Editing a minibinder against a Blastopirellula STAS/SEC14 domain protein

The target is a STAS/SEC14 domain-containing protein from Blastopirellula, or possibly one domain of it.

Target sequence: MVSQVDFTIEDDILVAKVSGVWRKPADSLATLQQILEKAEAEDLHQVLYLSEVTGSAPSTLEAHFLGERAAAILGPLVLGYVPVAEREAKLEESVRFITQVAQNRGLLSRQFADQTAARGWLSRQRAG

Starting minibinder sequence: NRSPIAQAKFEQLVRLFRASGDPRVKRLLQTMIREAKSNGDDDAYNLIMDARAEARRQGYPVF

Here is the predicted structure of the unmutated complex.
């Protein structure tokens, strides 16, 4: 297992701390499914995704696939994404592309530089 | 014989080729092709070409 998800719940926000080394799309798909399952089990709709994931950037094909799958799996949720580890510029660019693909498919998601901004945004989305 | 993930990628690619009359979609597919070639990723390249052939077989104009 090269990735791990740790969950906490704060003010009706599901905090998912994701760590490990990314190697292939299956790693991401497993993480997304765990997030959905935990959110459903706790009847939560706001997710703060804290990424400590490192490793190779996905190819454009892989990133597009992951963005589509993220929207399909997490569609009913609101997602704030925060990279909390120093990462290569190409990996950061890939995450921005993945986020854009998911947004184009209807996922209400946004990437933030820090947790404070993400938490504020998530709180404002809760009403509606 | 494709794995379930590879099959899902294939089906996604077929949908993209069917929509490739949209210049944004065409550019995305071209980027995927160039990247697969540049990286020597024969599996990705072949999957993309298989999806193009399938969209063409289904009657869609593809590049």
């Amino acid at each position: 297992m090269v990735s791990q998800v740790d969950f906490t719940i704060e003010d009706d926000i599901l905090v998912a701390k994701v760590s490990g080394v990314w190697r292939k799309p299956a790693d991401s798909l497993a993480t997304l499914q765990q997030i959905l399952e935990k959110a459903e089990a706790e009847d939560l709709h706001q997710v703060l995704y804290l990424s400590e994931v490192t490793g190779s950037a996905p190819s454009t094909l892989e990133a597009h696939f992951l963005g589509e799958r993220a929207a399909a799996i997490l569609g009913p949720l609101v997602l704030g994404y925060v990279p909390v580890a120093e990462r290569e510029a190409k990996l950061e660019e890939s995450v921005r592309f993945i986020t854009q693909v998911a947004q184009n498919r209807g996922l209400l998601s946004r990437q933030f530089a820090d947790q404070t901004a993400a938490r504020g945004w998530l709180s404002r989305q809760r009403a509606g | 014989n494709r794995s379930p993930i590879a099959q899902a990628k294939f089906e996604q690619l077929v949908r993209l080729f069917r929509a490739s009359g949209d210049p944004r979609v065409k550019r995305l597919l071209q980027t995927m092709i160039r990247e697969a070639k540049s990286n020597g990723d024969d599996d990705a390249y072949n999957l993309i070409m298989d999806a193009r052939a399938e969209a063409r077989r289904q009657g869609y104009p593809v590049f």

All structures and binding effects described here are computed predictions, not measurements.

Q: Would you keep the binder's I5->F variant or drop it?

A: Drop it; predicted binding suffers badly. I5, in the binder's first helix, rests against the target's A26, L29 and F65. With phenylalanine there, the binder cannot be placed reliably, perhaps because a flat ring fits this hydrophobic patch less well than isoleucine. The parent sequence, meaning the best design so far, remains the starting one.

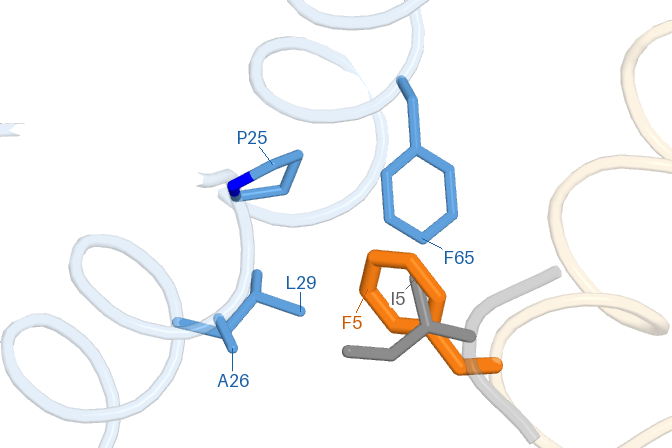
I5->F beside the target's P25, A26, L29 and F65, with the old side chain gray, the new one orange and target residues blue. Dashes in these pictures mark polar contacts in a single prediction; only those that persist from model to model count as bonds in the text.

Q: Could L28->Y weaken the interaction with the target?

A: Yes, it is predicted to weaken it greatly. L28, in the binder's second helix, leans on the target's H64. The tyrosine variant has no dependable bound position, so its contacts are unknown. A rigid ring with a polar tip may be too much for this space. L28 stays.

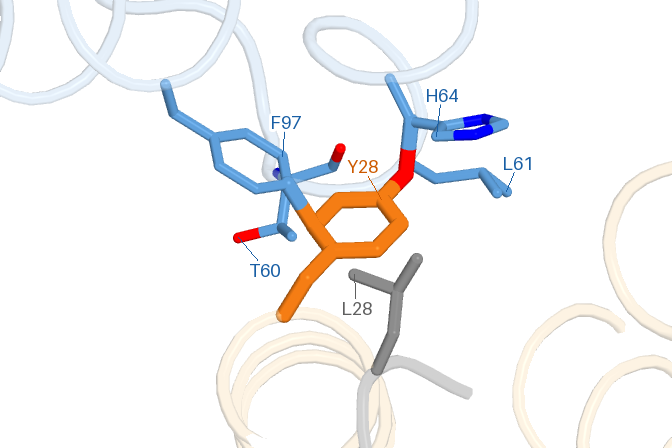
L28->Y near the target's T60, L61, H64 and F97.

Q: What do K9->Y and L13->V together do to the interaction with the target?

A: They tighten the predicted interaction. In the first helix, K9 meets only the target's F65, whereas tyrosine also reaches L61 and E62. The shorter V13 just grazes the target's L61, which L13 lay against, and the binder's Q12 loses its hydrogen bond to the target's E68. Broader coverage of hydrophobic surface may outweigh these losses, but neither edit can be credited alone. Both enter the parent sequence.

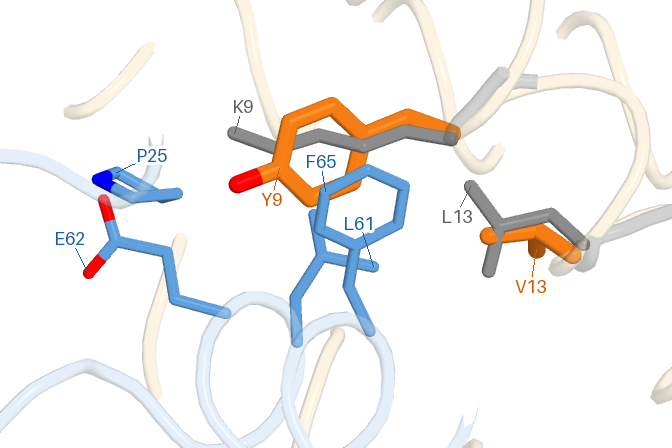
K9->Y and L13->V with the target's P25, L61, E62 and F65.

Q: Does L16->T reduce the binder's affinity for the target?

A: Yes, it sharply reduces the predicted affinity. L16, in the first helix, sits against the target's H64, and with threonine no trustworthy complex emerges. Threonine is shorter, more polar and less suited to a helix, so it plausibly cannot reproduce leucine's fit against the histidine ring. L16 stays.

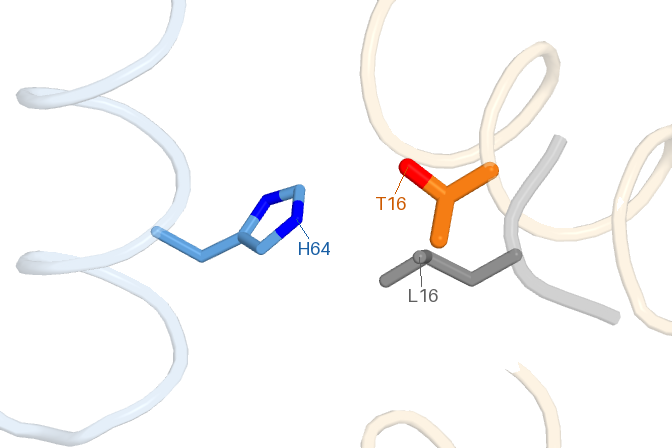
L16->T next to the target's H64.

Q: Would you keep or drop a variant with both I5->L and L16->A?

A: Drop it; modelled binding is far poorer. In the parent sequence, I5 touches the target's F65 and L16 touches its H64, but the variant's placement is too uncertain to read. Leucine shifts the branch point at position 5, while alanine removes most of the side chain at 16. Either or both could be responsible.

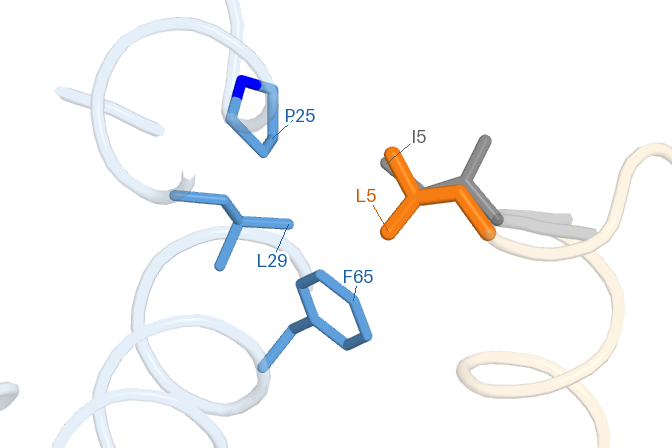
I5->L, overlaid on the parent's pose, with the target's P25, L29 and F65.

Q: Could L28->M weaken the interaction with the target?

A: Unlikely; it is expected to stay similar. The binder's L28 now contacts the target's H64 and F97, and methionine does the same. A flexible hydrophobic chain seems able to fit where tyrosine does not. With no clear gain, the parent sequence retains leucine.

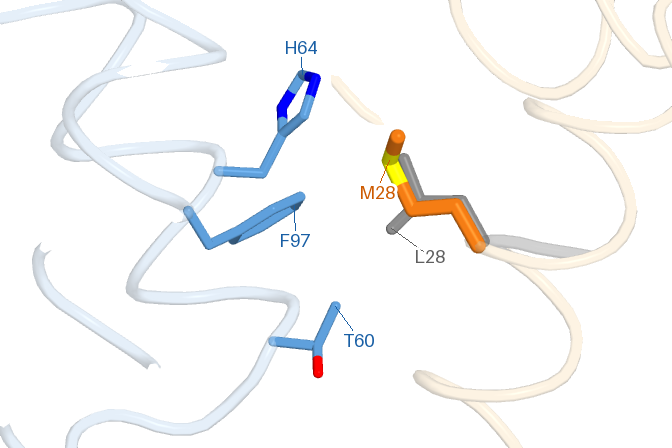
L28->M among the target's T60, H64 and F97.

Q: What does Q12->V do to the interaction with the target?

A: It loosens the modelled interaction. Q12, in the first helix, hydrogen bonds to the target's H64 and lies along both H64 and F65. Valine gives up all of this and touches only the target's E68. It is probably too short to reach the rings, and the edit is set aside.

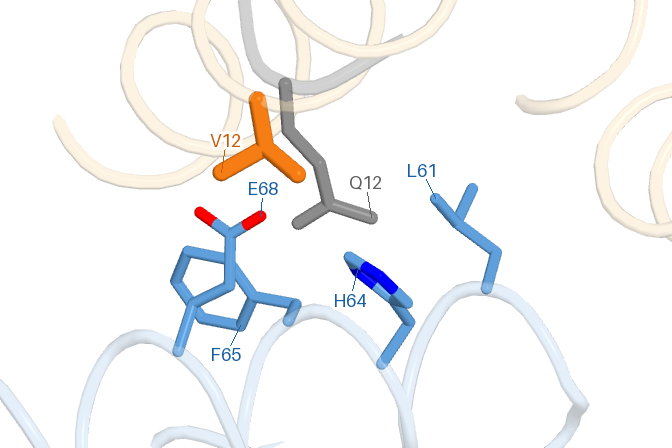
Q12->V with the target's L61, H64, F65 and E68.

Q: Does E35->F reduce the binder's affinity for the target?

A: Yes, computed affinity falls steeply. E35, in the second helix, nestles against the target's T60 and hydrogen bonds to both its side chain and its backbone. Phenylalanine can make neither bond, and the variant finds no convincing way to sit on the target. This suggests E35 is a polar anchor, and it stays.

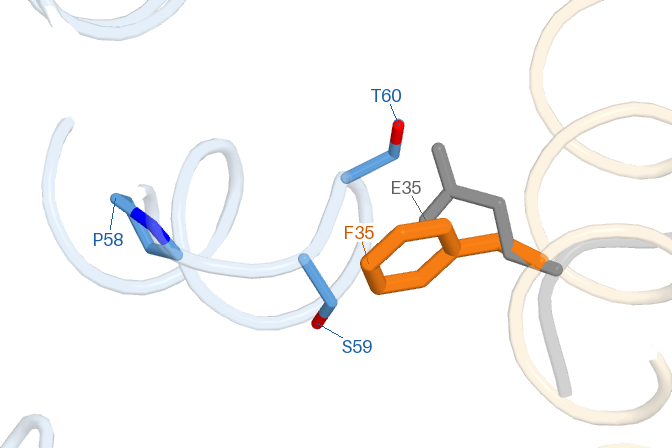
E35->F, overlaid on the parent's pose, beside the target's P58, S59 and T60.

Q: Would you keep the I5->H variant or drop it?

A: Drop it; predicted binding suffers. The binder's I5 rests on the target's F65, while histidine holds no lasting contact with the target. Like phenylalanine, it puts a ring in place of a compact branched chain, and it is polar too. Isoleucine's particular shape appears to suit this patch.

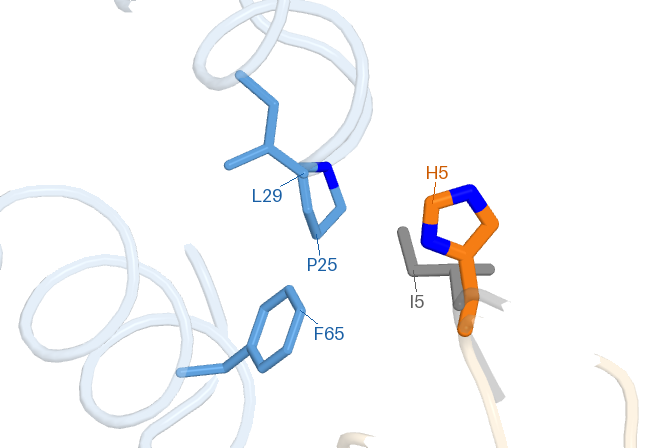
I5->H near the target's P25, L29 and F65.

Q: Could Q12->M weaken the interaction with the target?

A: Unlikely; it is predicted to strengthen it. Methionine forfeits glutamine's hydrogen bond to the target's H64, but keeps the close fit against H64 and F65 and adds contact with E68. A long, flexible, nonpolar chain over these rings seems to be worth more than that bond. M12 joins the parent sequence.

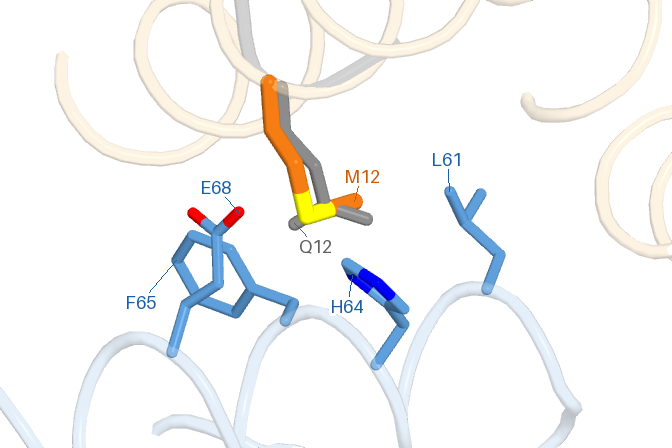
Q12->M alongside the target's L61, H64, F65 and E68.

Q: What does M12->T do to the interaction with the target?

A: It loosens the computed interaction severely. Threonine touches the target's E68 and hydrogen bonds to it, but abandons methionine's contacts with H64 and F65. The binder's Y9 also parts from the target's E62, and its L28 from H64. As with valine, a short branched side chain apparently leaves the rings uncovered, and the new bond does not compensate. M12 stays.

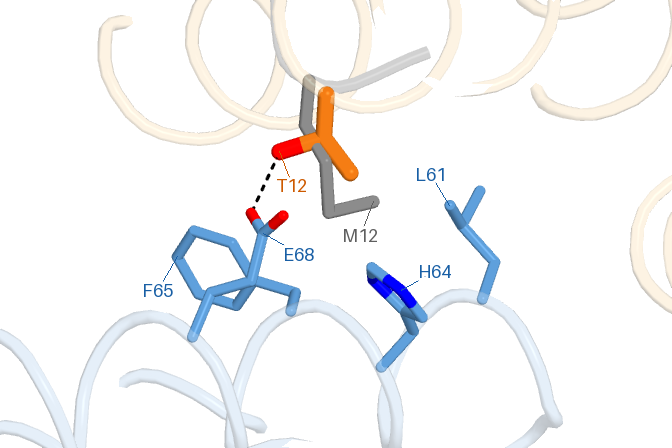
M12->T with the target's L61, H64, F65 and E68.

Q: Does L16->F reduce the binder's affinity for the target?

A: Yes, the expected affinity drops a long way. Phenylalanine still meets the target's H64, as leucine does, but the binder's M12 loses H64 and its L28 loses the target's F97. The binder's R15 also comes close to the target's R105, pairing positive charges. The larger ring may push its neighbours out of position. Smaller replacements also fare poorly here, so leucine's size looks well matched, and it stays.

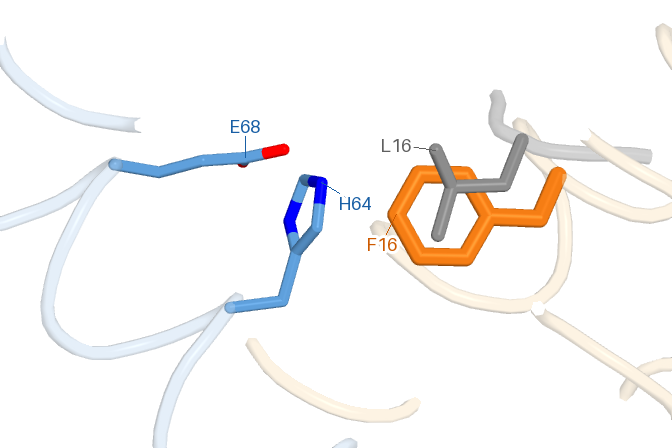
L16->F beside the target's H64 and E68.

Q: Would you keep the Y9->G variant or drop it?

A: Either way; predicted binding hardly shifts. Tyrosine covers the target's L61, E62 and F65, whereas glycine merely brushes F65. Elsewhere, the binder's I5 regains the target's A26 and L29, and its I48 reaches L61, though its L28 loses F97. The binder may resettle enough to offset the missing ring, so tyrosine itself seems dispensable. The parent sequence is unchanged.

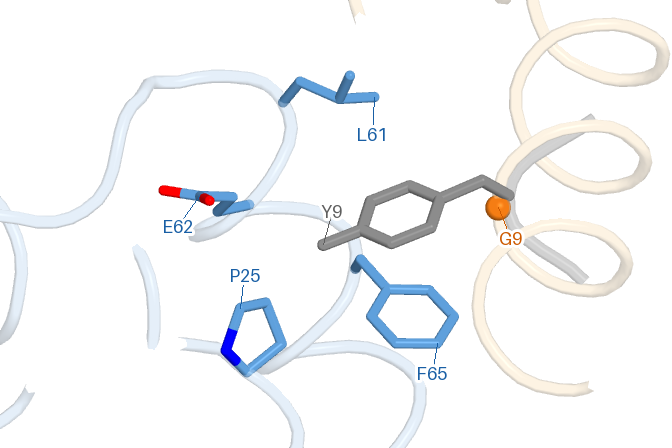
Y9->G with the target's P25, L61, E62 and F65.

Q: Could M32->F weaken the interaction with the target?

A: Unlikely; the modelled interaction stays much the same. M32, in the second helix, lies against the target's T60, L61 and H64, and phenylalanine preserves these contacts, although the binder's L28 slips off the target's F97. This site seems to accept a larger hydrophobic group without rewarding it. M32 stays.

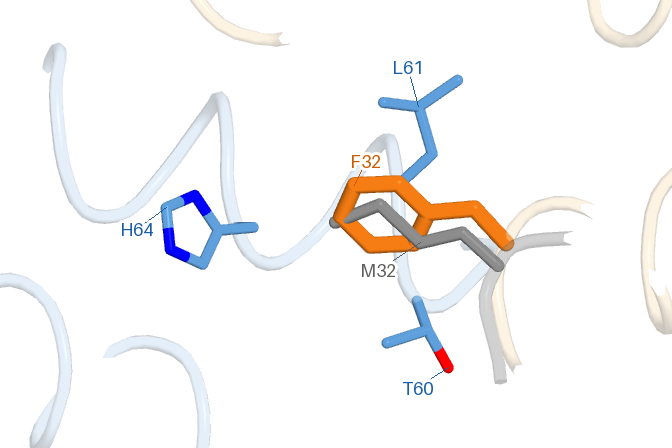
M32->F near the target's T60, L61 and H64.

Q: What does Y9->M do to the interaction with the target?

A: It tightens the predicted interaction. Methionine keeps tyrosine's contacts with the target's L61, E62 and F65. As with glycine, the binder's I5 recovers the target's A26 and L29, while its L28 loses F97. The slimmer chain may offer both advantages, covering the surface as tyrosine does while letting I5 settle as glycine does. M9 enters the parent sequence.

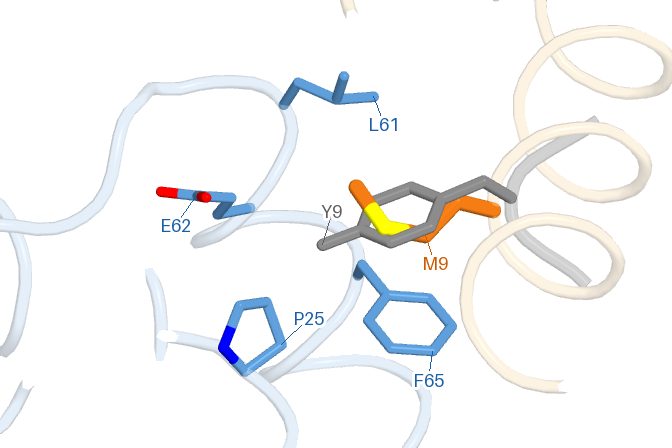
Y9->M among the target's P25, L61, E62 and F65.

Q: Does M32->L reduce the binder's affinity for the target?

A: No, it leaves the computed affinity about as it is. Leucine keeps methionine's contacts with the target's T60 and L61 but falls short of H64. Taken with the phenylalanine trial, this suggests that hydrophobic cover for T60 and L61 matters more than exact shape. M32 is retained.

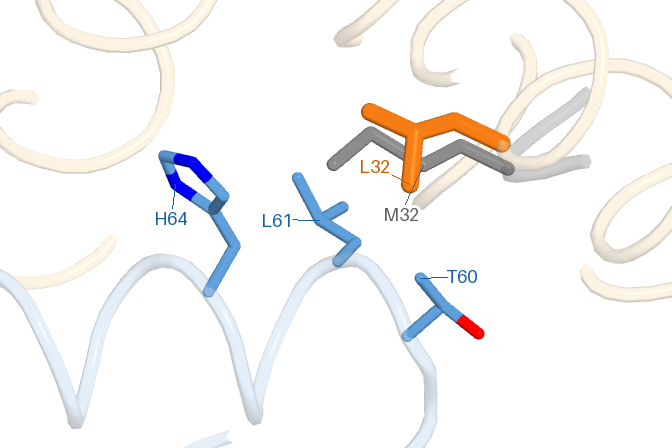
M32->L with the target's T60, L61 and H64.

Q: Would you keep or drop a variant with both A8->I and M12->Y?

A: Drop it; expected binding suffers. In the first helix, I8 touches the target's F65 just as alanine does. Y12 keeps methionine's contacts with the target's H64, F65 and E68 and adds a hydrogen bond to H64. The binder's M9 trades the target's E62 for P25, its I48 gains L61, and its L16 loses H64. The contacts do not clearly explain the decline. Crowding is possible, but neither edit can be singled out.

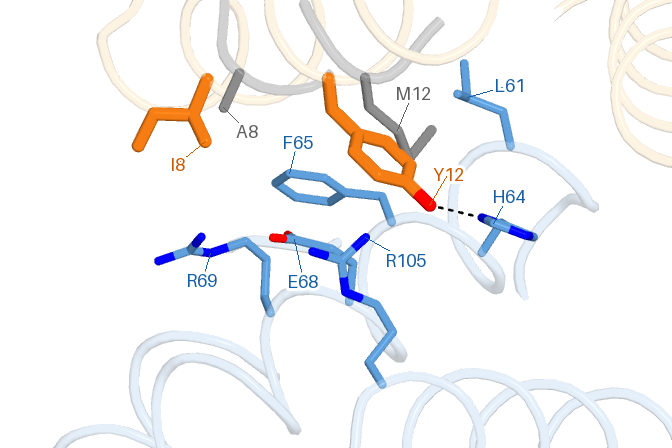
A8->I and M12->Y with the target's L61, H64, F65, E68, R69 and R105.

Q: Could R15->Q weaken the interaction with the target?

A: Unlikely; it is predicted to stay similar. R15, in the first helix, forms a salt bridge with the target's E68, while neutral glutamine makes no persistent contact. The bridge seems to contribute little, perhaps because water competes for both charges. The parent sequence keeps R15.

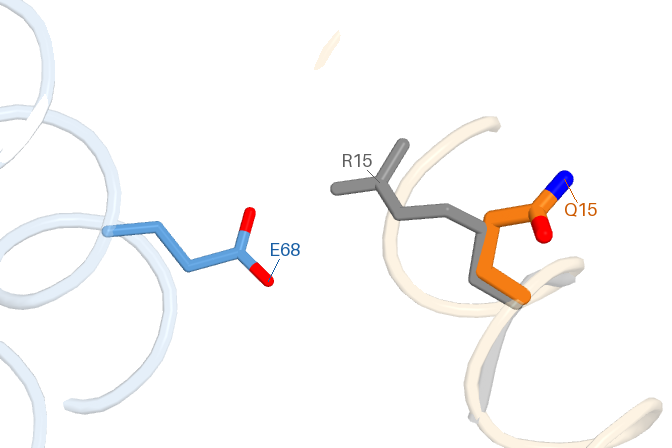
R15->Q next to the target's E68.

Q: Which design comes out best overall?

A: The one carrying K9->M, Q12->M and L13->V relative to the start. Its predicted binding is far better than the starting design's, and its interface is modelled with confidence.

Final sequence: NRSPIAQAMFEMVVRLFRASGDPRVKRLLQTMIREAKSNGDDDAYNLIMDARAEARRQGYPVF

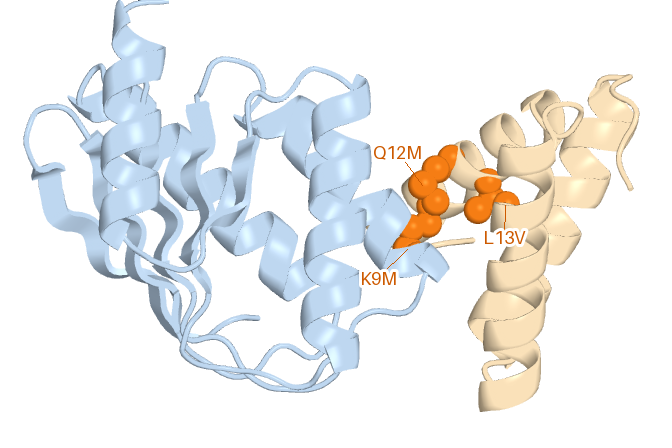
The whole final complex, with the target pale blue, the binder pale orange and side chains that differ from the start as orange spheres.

Q: What does this target want from a binder?

A: The predictions favor closely fitted, mostly nonpolar side chains over the target's helical surface around L61, H64 and F65. On the binder's first helix, that means isoleucine at 5 for the target's A26, L29 and F65, methionine at 9 for L61, E62 and F65, methionine at 12 across H64, F65 and E68, and leucine at 16 against H64. The best design also has alanine at 8 and valine at 13, though neither position is tested alone.

On the second helix, the predictions favor keeping E35 hydrogen bonded to the target's T60, which the binder's unedited T31 also touches. There is more freedom nearby: leucine or methionine serves at 28, and methionine, leucine or phenylalanine at 32. Back on the first helix, the salt bridge from R15 appears optional.

The predictions disfavor the rings tried at binder positions 5, 16 and 28, short branched side chains at 12, threonine at 16 and phenylalanine at 35. At position 12, they favor a long, flexible chain covering the target's rings over one that offers a hydrogen bond.